Designing an antibody Fv against a Caudoviricetes tail assembly chaperone

The target is a tail assembly chaperone from unclassified Caudoviricetes, or possibly one domain of it: MATKKADKLPPFSSLPGHELLAPPHSLRPSKRMRLTSVLEPFMGDTADDVNLLAVLADVMEALEDGGFVKDLDAWDKFYDDSDMEDIINLVMAYAGEAAGAKN

The starting Fv, numbered sequentially along each chain: VH: QVKLVQSGAEVKKPGASVKVSCKASGYIFDYYPIAWVRQAPGQGLEWIGEISPGDGETNYAQKFQGRATMTADTSTSTVYMELSSLRSEDTAVYYCARVGFVLRALFVWGQGTTVTVSS VL: DIQMTQSPSSLSASVGDRVTITCQASQDINNEANWYQQKPGKAPKLLIYYTGILQSGVPSRFSGSGSGTDYTFTISSLQPEDIATYYCQQDYSLPMTFGGGTKVEIK

Co-folded model of the target and the binder:
Amino acid sequence: MATKKADKLPPFSSLPGHELLAPPHSLRPSKRMRLTSVLEPFMGDTADDVNLLAVLADVMEALEDGGFVKDLDAWDKFYDDSDMEDIINLVMAYAGEAAGAKN
Amino acid sequence: QVKLVQSGAEVKKPGASVKVSCKASGYIFDYYPIAWVRQAPGQGLEWIGEISPGDGETNYAQKFQGRATMTADTSTSTVYMELSSLRSEDTAVYYCARVGFVLRALFVWGQGTTVTVSS
Amino acid sequence: DIQMTQSPSSLSASVGDRVTITCQASQDINNEANWYQQKPGKAPKLLIYYTGILQSGVPSRFSGSGSGTDYTFTISSLQPEDIATYYCQQDYSLPMTFGGGTKVEIK
């Protein structure tokens, strides 16, 4: 069912930890395309069947390896200090904005 | 701090309507759905429906379709749930709860509003 | 609608015992199972979401596991303050539905 979530998402810049990530549209197209690829299972016909924790791990790895994180030590501290819900919200909002820039 | 504060207890006769309010604070009201869940005395939890405050979109359990009406007032960050044509079986504690953004668990609950329907 | 069949409906255990509660969904819910604690006269409180993620401030003796249709909630060492009714709930599809609850008491 496509109606499980709210129609609007909080702006990335309103979420705790947003300052730790490069602006979503500041990265080169190849890096943003990689995020789109990682999010693909979450977007289409399979969205309701995706294991969120597996997707989250893949997105975080892509952000860390892809140069989206400004300071890895601060990022690790944010991860350690934050509620998991806040981490999930931030990462998924970032990825959605960065991937959606092409669309 | 996310907080949901509900209106006070109600006593109603069969056939009447009741309108319960749920005032939200500590977050951006428009982005998170508010669910309503009720619990009859000695019974379990029953989902009534939810409202997305930003656009007013609602979803109701089939059992309550046509009797429950949810509305939101973004200027006061308040959600309302009205239940019409009350019966004794509608006697329950009514809770509002904030639904999560990505994961849709019920992360924060109001204190509950007791509605008693008796002749 | 997705049915959530929770068992047992009640149990008694001693302080320090391991307590296990199960919930079976009538169809695959893709790990979208949540667990709530409710003490008498109080609103439910979220303990675990998405099968096994602990809510902030919840003691580590609480845990959840499962997949597909079968989900398990565990208290590794029951404490006196854990006397409550526990509910599973799916958020995979609307209407959200709850299990029938498990009343946990100390014997």
């Amino acid at each position: 069912m496509a109606t499980k979530k709210a129609d609007k998402l909080p702006p990335f810049s309103s979420l705790p930890g947003h300052e730790l990530l490069a602006p979503p549209h500041s990265l080169r197209p190849s890096k943003r395309m990689r995020l789109t690829s990682v999010l693909e299972p979450f977007m289409g016909d399979t969205a309701d069947d995706v294991n969120l924790l597996a997707v989250l791990a893949d997105v975080m790895e892509a952000l860390e390896d892809g140069g989206f994180v400004k300071d890895l030590d601060a990022w690790d501290k944010f991860y350690d200090d934050s509620d998991m819900e806040d981490i999930i919200n931030l990462v998924m909002a970032y990825a959605g904005e960065a991937a959606g820039a092409k669309n | 701090q996310v907080k949901l504060v509900q209106s006070g207890a109600e006593v109603k006769k069969p056939g009447a309507s009741v309108k319960v309010s749920c005032k939200a604070s500590g977050y951006i009201f428009d982005y998170y759905p508010i669910a309503w869940v009720r619990q009859a005395p000695g019974q379990g939890l029953e989902w009534i429906g939810e409202i997305s405050p930003g656009d007013g979109e609602t979803n109701y359990a089939q059992k309550f379709q046509g009797r429950a009406t949810m509305t939101a007032d973004t200027s006061t960050s308040t959600v309302y749930m009205e239940l019409s044509s009350l019966r004794s079986e509608d006697t329950a504690v009514y809770y509002c709860a904030r639904v999560g953004f990505v994961l849709r668990a019920l992360f924060v609950w109001g204190q509950g509003t007791t509605v008693t329907v008796s002749s | 609608d997705i049915q959530m069949t929770q068992s047992p409906s009640s149990l008694s255990a001693s302080v320090g015992d391991r307590v296990t509660i199960t919930c079976q969904a009538s169809q695959d819910i893709n790990n979208e199972a949540n667990w709530y604690q409710q003490k008498p006269g109080k609103a439910p409180k979220l303990l675990i979401y998405y099968t096994g993620i602990l809510q902030s401030g919840v003691p580590s003796r609480f845990s959840g596991s499962g997949s597909g249709t079968d989900y398990t909630f565990t208290i590794s060492s029951l404490q006196p303050e854990d006397i409550a009714t526990y509910y599973c709930q799916q958020d995979y599809s609307l209407p959200m539905t709850f299990g029938g609850g498990t009343k946990v008491e100390i014997k």

Nothing here is measured; every structure and outcome is a computed prediction.

Problem. Heavy F107, in CDR-H3, packs against target E85, while heavy P33 and S52 make no steady contact. Can a candidate with heavy P33F, S52V and F107H out-bind the starting design in prediction?

Solution. No, it roughly ties, and the start remains the incumbent. H107 still packs against E85, so either ring seems to serve. Heavy Y32 gains a hydrogen bond to target N89 and heavy E57 a salt bridge to target K4, perhaps offset by light Y92 losing its hydrogen bond to target D49.

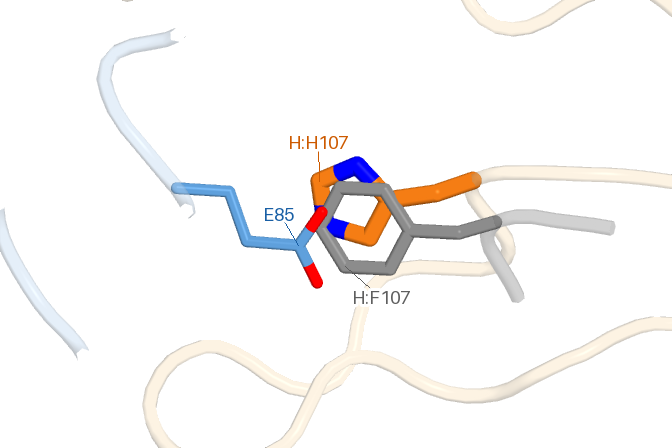
Heavy F107H beside target E85, with the old side chain gray, the new one orange and target residues blue. Each close-up shows one of several predicted models, with close polar atoms joined by dashes; some don't hold up in repeat predictions, and the text doesn't count them.

Problem. Heavy V102, in CDR-H3, rests on target L52, I88, N89 and M92; light G52, in CDR-L2, has no steady partner. Say we introduce heavy V102I and light G52E. Gain, loss, or no real change in predicted binding?

Solution. Gain, and this becomes the incumbent. I102 keeps the same neighbors, and light E52 packs against target L53. Isoleucine's extra carbon may fill this largely hydrophobic patch better, though either substitution could be responsible.

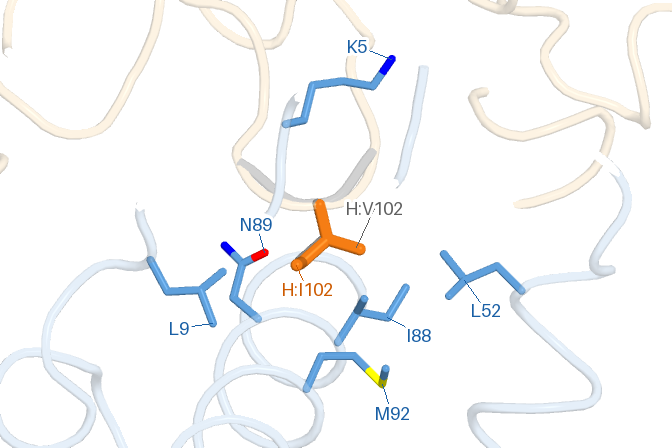
Heavy V102I among target K5, L9, L52, I88, N89 and M92.

Problem. Heavy L103 packs against target L52, heavy F107 against target E85, and light S56 hydrogen-bonds to target D83. What do heavy L103Y and F107Y with light S56H do to predicted affinity?

Solution. They reduce it greatly, and the incumbent stays. No reliable binding pose emerges. All the replacements are larger, so crowding is a plausible cause.

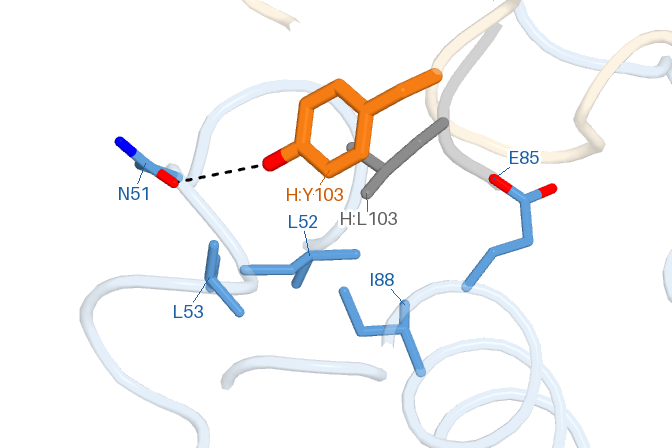
Heavy L103Y with target N51, L52, L53, E85 and I88.

Problem. Light N31, in CDR-L1, grazes target N51; heavy S52, E57 and V99 lack steady contacts. Is a candidate with heavy S52Q, E57D and V99L and light N31Y predicted to out-bind the incumbent?

Solution. Yes, and it takes over. Light Y31 packs against N51, heavy Q52 brushes target A6 and K8, and heavy F101 reaches target L15. The broad tyrosine ring may help, but no substitution is isolated. The gain comes despite heavy D55 nearing the like-charged target D7 and lost packing on target L52 and D83.

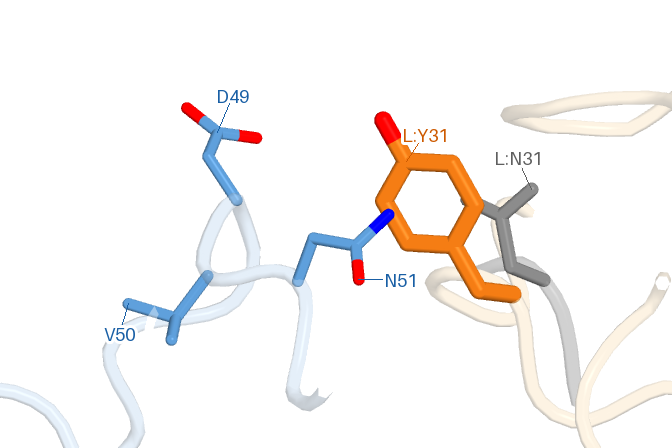
Light N31Y beside target D49, V50 and N51.

Problem. Light L94, in CDR-L3, skims target M1, A2 and T3; heavy P33 and light Q55 have no steady partners. Suppose we make heavy P33I with light Q55E and L94I. Is the prediction a gain, a loss, or no real change?

Solution. A loss, so the incumbent stands. I94 skims the same residues, and the other replacements find no partner. The contacts do not explain the drop.

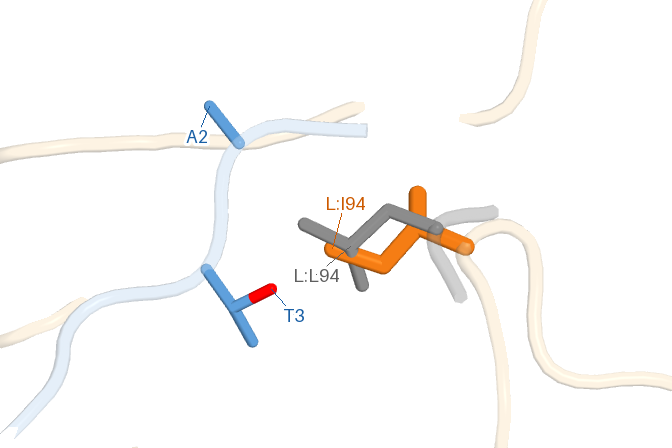
Light L94I near target A2 and T3.

Problem. Light N30 hydrogen-bonds to the backbone of target D48 and V50 and packs against D48 and D49. Heavy Q52 brushes target A6 and K8, and light I29 has no steady contact. How do heavy Q52S with light I29V and N30G affect predicted affinity?

Solution. They leave it about the same, and are not kept. G30 only grazes D48, S52 grazes target D7, and light Y50 stops packing on target N51. Either N30's hydrogen bonds are worth little, or easing the repulsion between heavy D55 and D7 compensates.

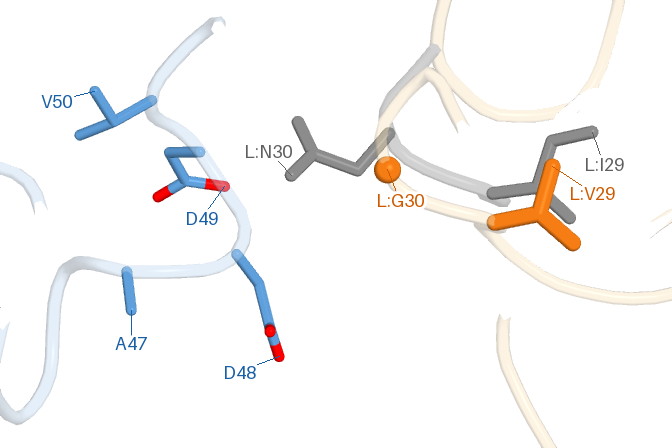
Light N30G and I29V near target A47, D48, D49 and V50.

Problem. Heavy P33, in CDR-H1, still lacks a partner, and light L94 skims the target's N-terminus. Can heavy P33I with light L94I alone beat the incumbent's predicted binding?

Solution. No, it falls short and is dropped. I33 packs against target A6, I94 grazes target K4, and light S56 regains packing on target D83. Added contacts do not explain a loss, but the pair evidently does poorly here even without light Q55E.

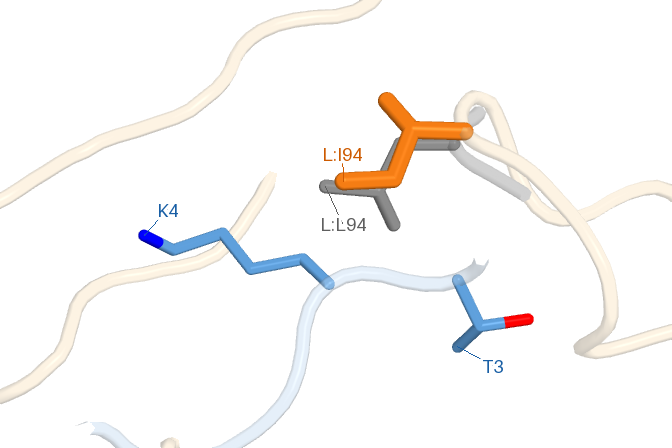
Light L94I near target T3 and K4.

Problem. Heavy F29 and light I29 and D91 sit in the CDR loops without steady target contacts. Say we engineer in heavy F29S with light I29V and D91T. Does modelled binding gain, lose, or hold level?

Solution. It gains, giving a new incumbent. The replacements make no steady contact either, so the effect is probably indirect, perhaps through loop shape. Heavy I102 takes over packing on target L9 from heavy Y31, heavy F101 leaves target L15, and the repulsion between heavy D55 and target D7 disappears.

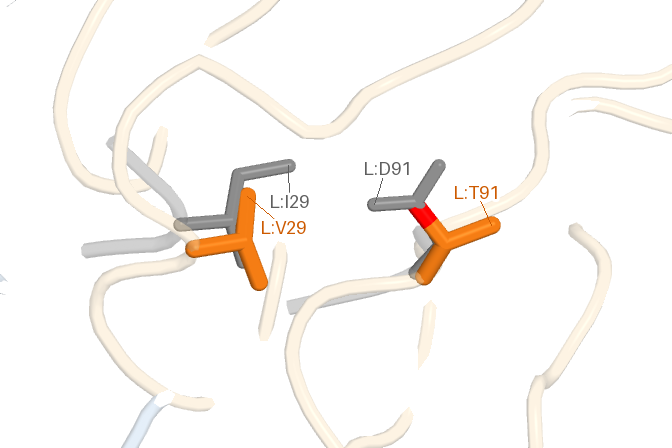
Light D91T and I29V, with no target residue close enough to draw.

Problem. Heavy R98, in CDR-H3, forms a salt bridge with target E85. Heavy L103 packs against target L52 and I88, and light Y92 against target M1 and D48. What do heavy R98L and L103N with light Y92L do to computed affinity?

Solution. They reduce it sharply, leaving the incumbent in place. No dependable pose is found. Leucine cannot pair with E85's charge, and polar asparagine is a poor match for hydrophobic neighbors; either could contribute.

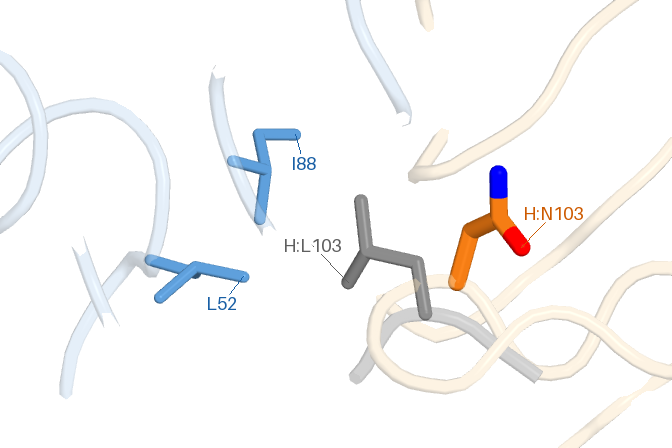
Heavy L103N laid onto the earlier design's pose, beside target L52 and I88.

Problem. Heavy Y31 lies against target P10 and P11, heavy G100 grazes target E85, and light Y31 packs on target N51. Is a candidate with heavy Y31W and G100N and light Y31K expected to out-bind the incumbent?

Solution. No, it falls far short and is discarded. Its pose is too uncertain to read. Tyrosine rings stack well against prolines and amides, so replacing both may be costly, as may adding a side chain at heavy 100.

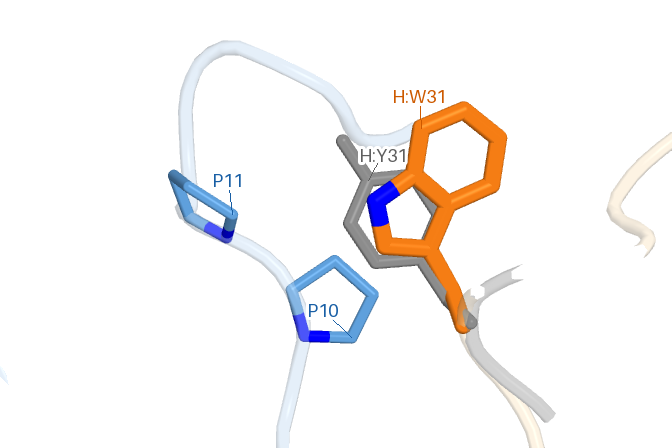
Heavy Y31W laid onto the earlier design's pose, beside target P10 and P11.

Problem. Heavy Y27 brushes target S14 and P16, heavy R98 pairs with target E85, and heavy L103 rests on target L52 and I88. Say we make heavy Y27G, R98K and L103Y. Predicted gain, loss, or no real change?

Solution. A large loss, again without a trustworthy pose, and the incumbent stays. Keeping a positive charge at 98 does not save this combination. Every candidate replacing L103 has fared this badly, suggesting a need for leucine's size and hydrophobicity, though it never changes alone.

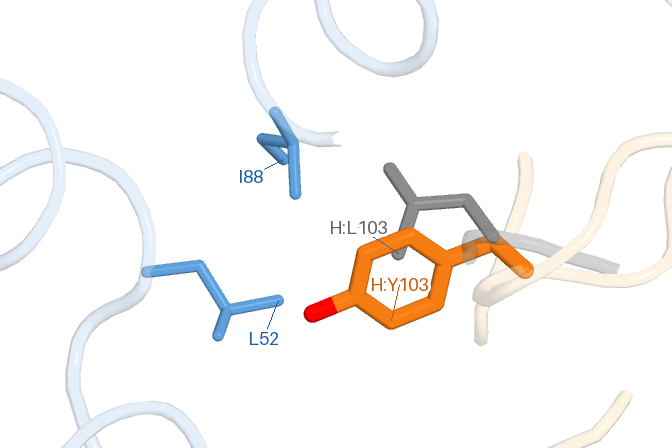
Heavy L103Y beside target L52 and I88.

Problem. Heavy G100 grazes target E85. Light E32 and S93 skim target A2 and M1 respectively, and light Y92 packs against target M1 and D48. What happens to predicted affinity with heavy G100W and light E32V, Y92M and S93L?

Solution. It drops, and the incumbent holds. W100 packs against target D83 and E85, but the pose shifts and the new light residues make no steady contact. Heavy Y31 and Y32 gain hydrogen bonds, while heavy R98 loses its salt bridge and heavy F101 and I102 leave target P10 and L9. Tryptophan may be wedging the loop out of place.

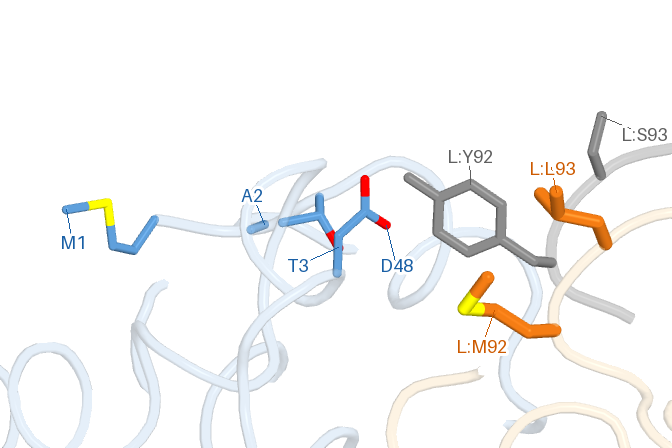
Light Y92M and S93L with target M1, A2, T3 and D48.

Problem. Heavy Y31 covers target P10 and P11, and heavy R98 bridges to target E85. Can heavy Y31R with R98M out-bind the incumbent in prediction?

Solution. No, it falls short and is set aside. R31 packs only on P10, and M98 has no steady contact. Heavy F107 also leaves E85, although heavy F101 gains a backbone hydrogen bond there. Losing the ring and the charge pair probably outweighs that bond.

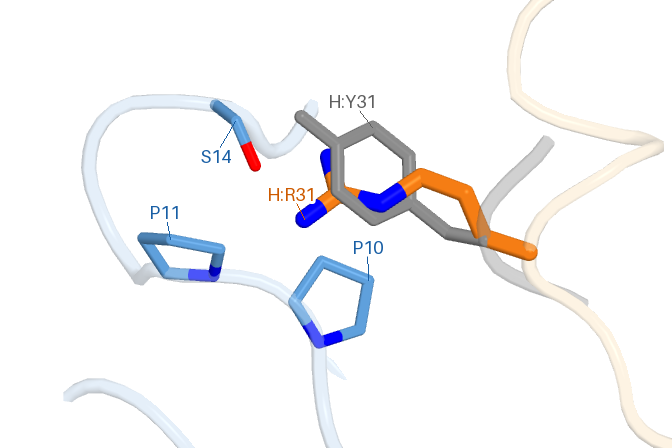
Heavy Y31R with target P10, P11 and S14.

Problem. Heavy F101 packs against target L9 and P10, light Y92 against target M1 and D48, and heavy R98 pairs with target E85. Suppose we introduce heavy R98Q and F101W with light Y92W. Gain, loss, or no real change in computed binding?

Solution. Loss, so nothing carries forward. W101 additionally reaches target L15 and N89, and W92 keeps D48 and makes a backbone hydrogen bond with target T3. However, Q98 has no partner, and light N30 loses its hydrogen bonds. The larger rings apparently cannot repay those losses.

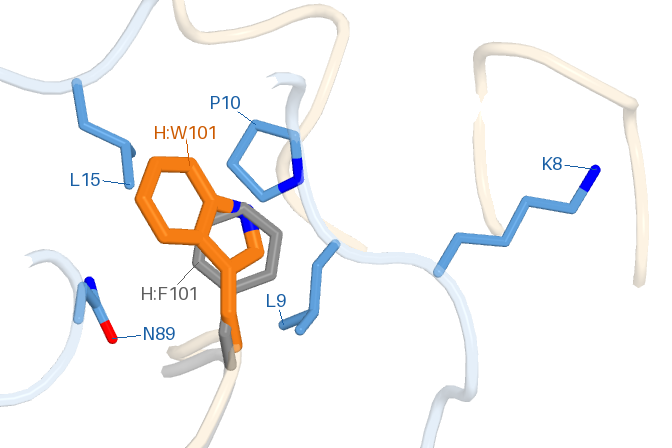
Heavy F101W among target K8, L9, P10, L15 and N89.

Problem. In the incumbent, heavy P33, heavy G54 in CDR-H2 and light L94 all lack steady contacts. What do heavy P33I and G54A with light L94I do to predicted affinity?

Solution. They raise it, and this candidate becomes the incumbent. I33 packs against target K8, and heavy Q52 hydrogen-bonds to K8's backbone. Heavy Y31 adds target S14 and heavy F101 adds target N89, while heavy L103 leaves target L52 and light S56 loses its bond to target D83. P33I with L94I lost earlier, so G54A or the intervening substitutions probably change how the pair fits.

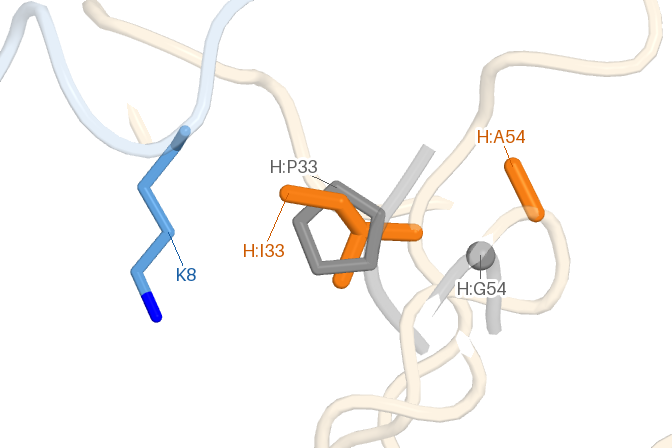
Heavy P33I and G54A with target K8.

Problem. Heavy I102 packs against target K5, L9, I88, N89 and M92. Light N30 hydrogen-bonds to the backbone of target D48 and V50. Is heavy I102E with light N30P predicted to out-bind the incumbent?

Solution. No, it falls short, and the incumbent stays. E102 keeps some packing and makes a backbone hydrogen bond with N89, but brings negative charge into a hydrophobic patch near target D7. P30 only grazes target D49, and heavy F101 leaves N89. Since a candidate with N30G tied, glutamate is the likelier culprit, though proline could also distort CDR-L1.

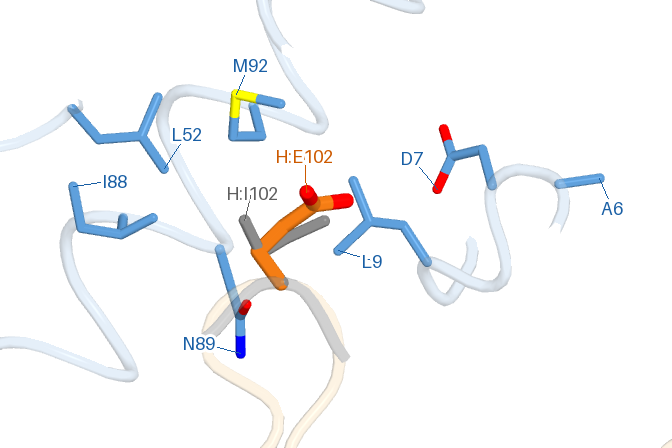
Heavy I102E among target A6, D7, L9, L52, I88, N89 and M92.

The best design overall carries heavy F29S, P33I, S52Q, G54A, E57D, V99L and V102I with light I29V, N31Y, G52E, D91T and L94I. Its modelled interface is confident, and it is predicted to bind far better than the start: VH: QVKLVQSGAEVKKPGASVKVSCKASGYISDYYIIAWVRQAPGQGLEWIGEIQPADGDTNYAQKFQGRATMTADTSTSTVYMELSSLRSEDTAVYYCARLGFILRALFVWGQGTTVTVSS VL: DIQMTQSPSSLSASVGDRVTITCQASQDVNYEANWYQQKPGKAPKLLIYYTEILQSGVPSRFSGSGSGTDYTFTISSLQPEDIATYYCQQTYSIPMTFGGGTKVEIK

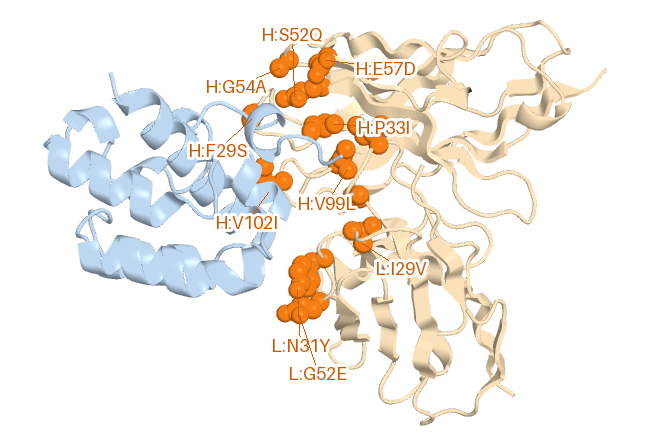
The whole final complex, with the target pale blue, the binder pale orange and side chains that differ from the start as orange spheres.

The predictions favor a hydrophobic CDR-H3: phenylalanine at heavy 101 against target L9 and P10, isoleucine at heavy 102 against L9 and the helix bearing I88 and M92, and leucine at heavy 103 beside I88. They also favor arginine at heavy 98 opposite target E85, since every candidate that replaces it or breaks that bridge loses ground.

Around this core, the favored design places heavy Y31 on target P10 and P11, and meets target K8 with heavy I33 for packing, Q52 for hydrogen bonding and E50 for a salt bridge. Light E32 pairs with target K5, light Y31 and Y50 cover target N51, and light Y50, E52 and I53 meet target L53.

The predictions discourage negative charge at heavy 102, polar or bulky replacements at heavy 103, enlarging heavy G100 and replacing heavy Y31. Because substitutions always come in groups here, each preference is an inference that may depend on the surrounding loops.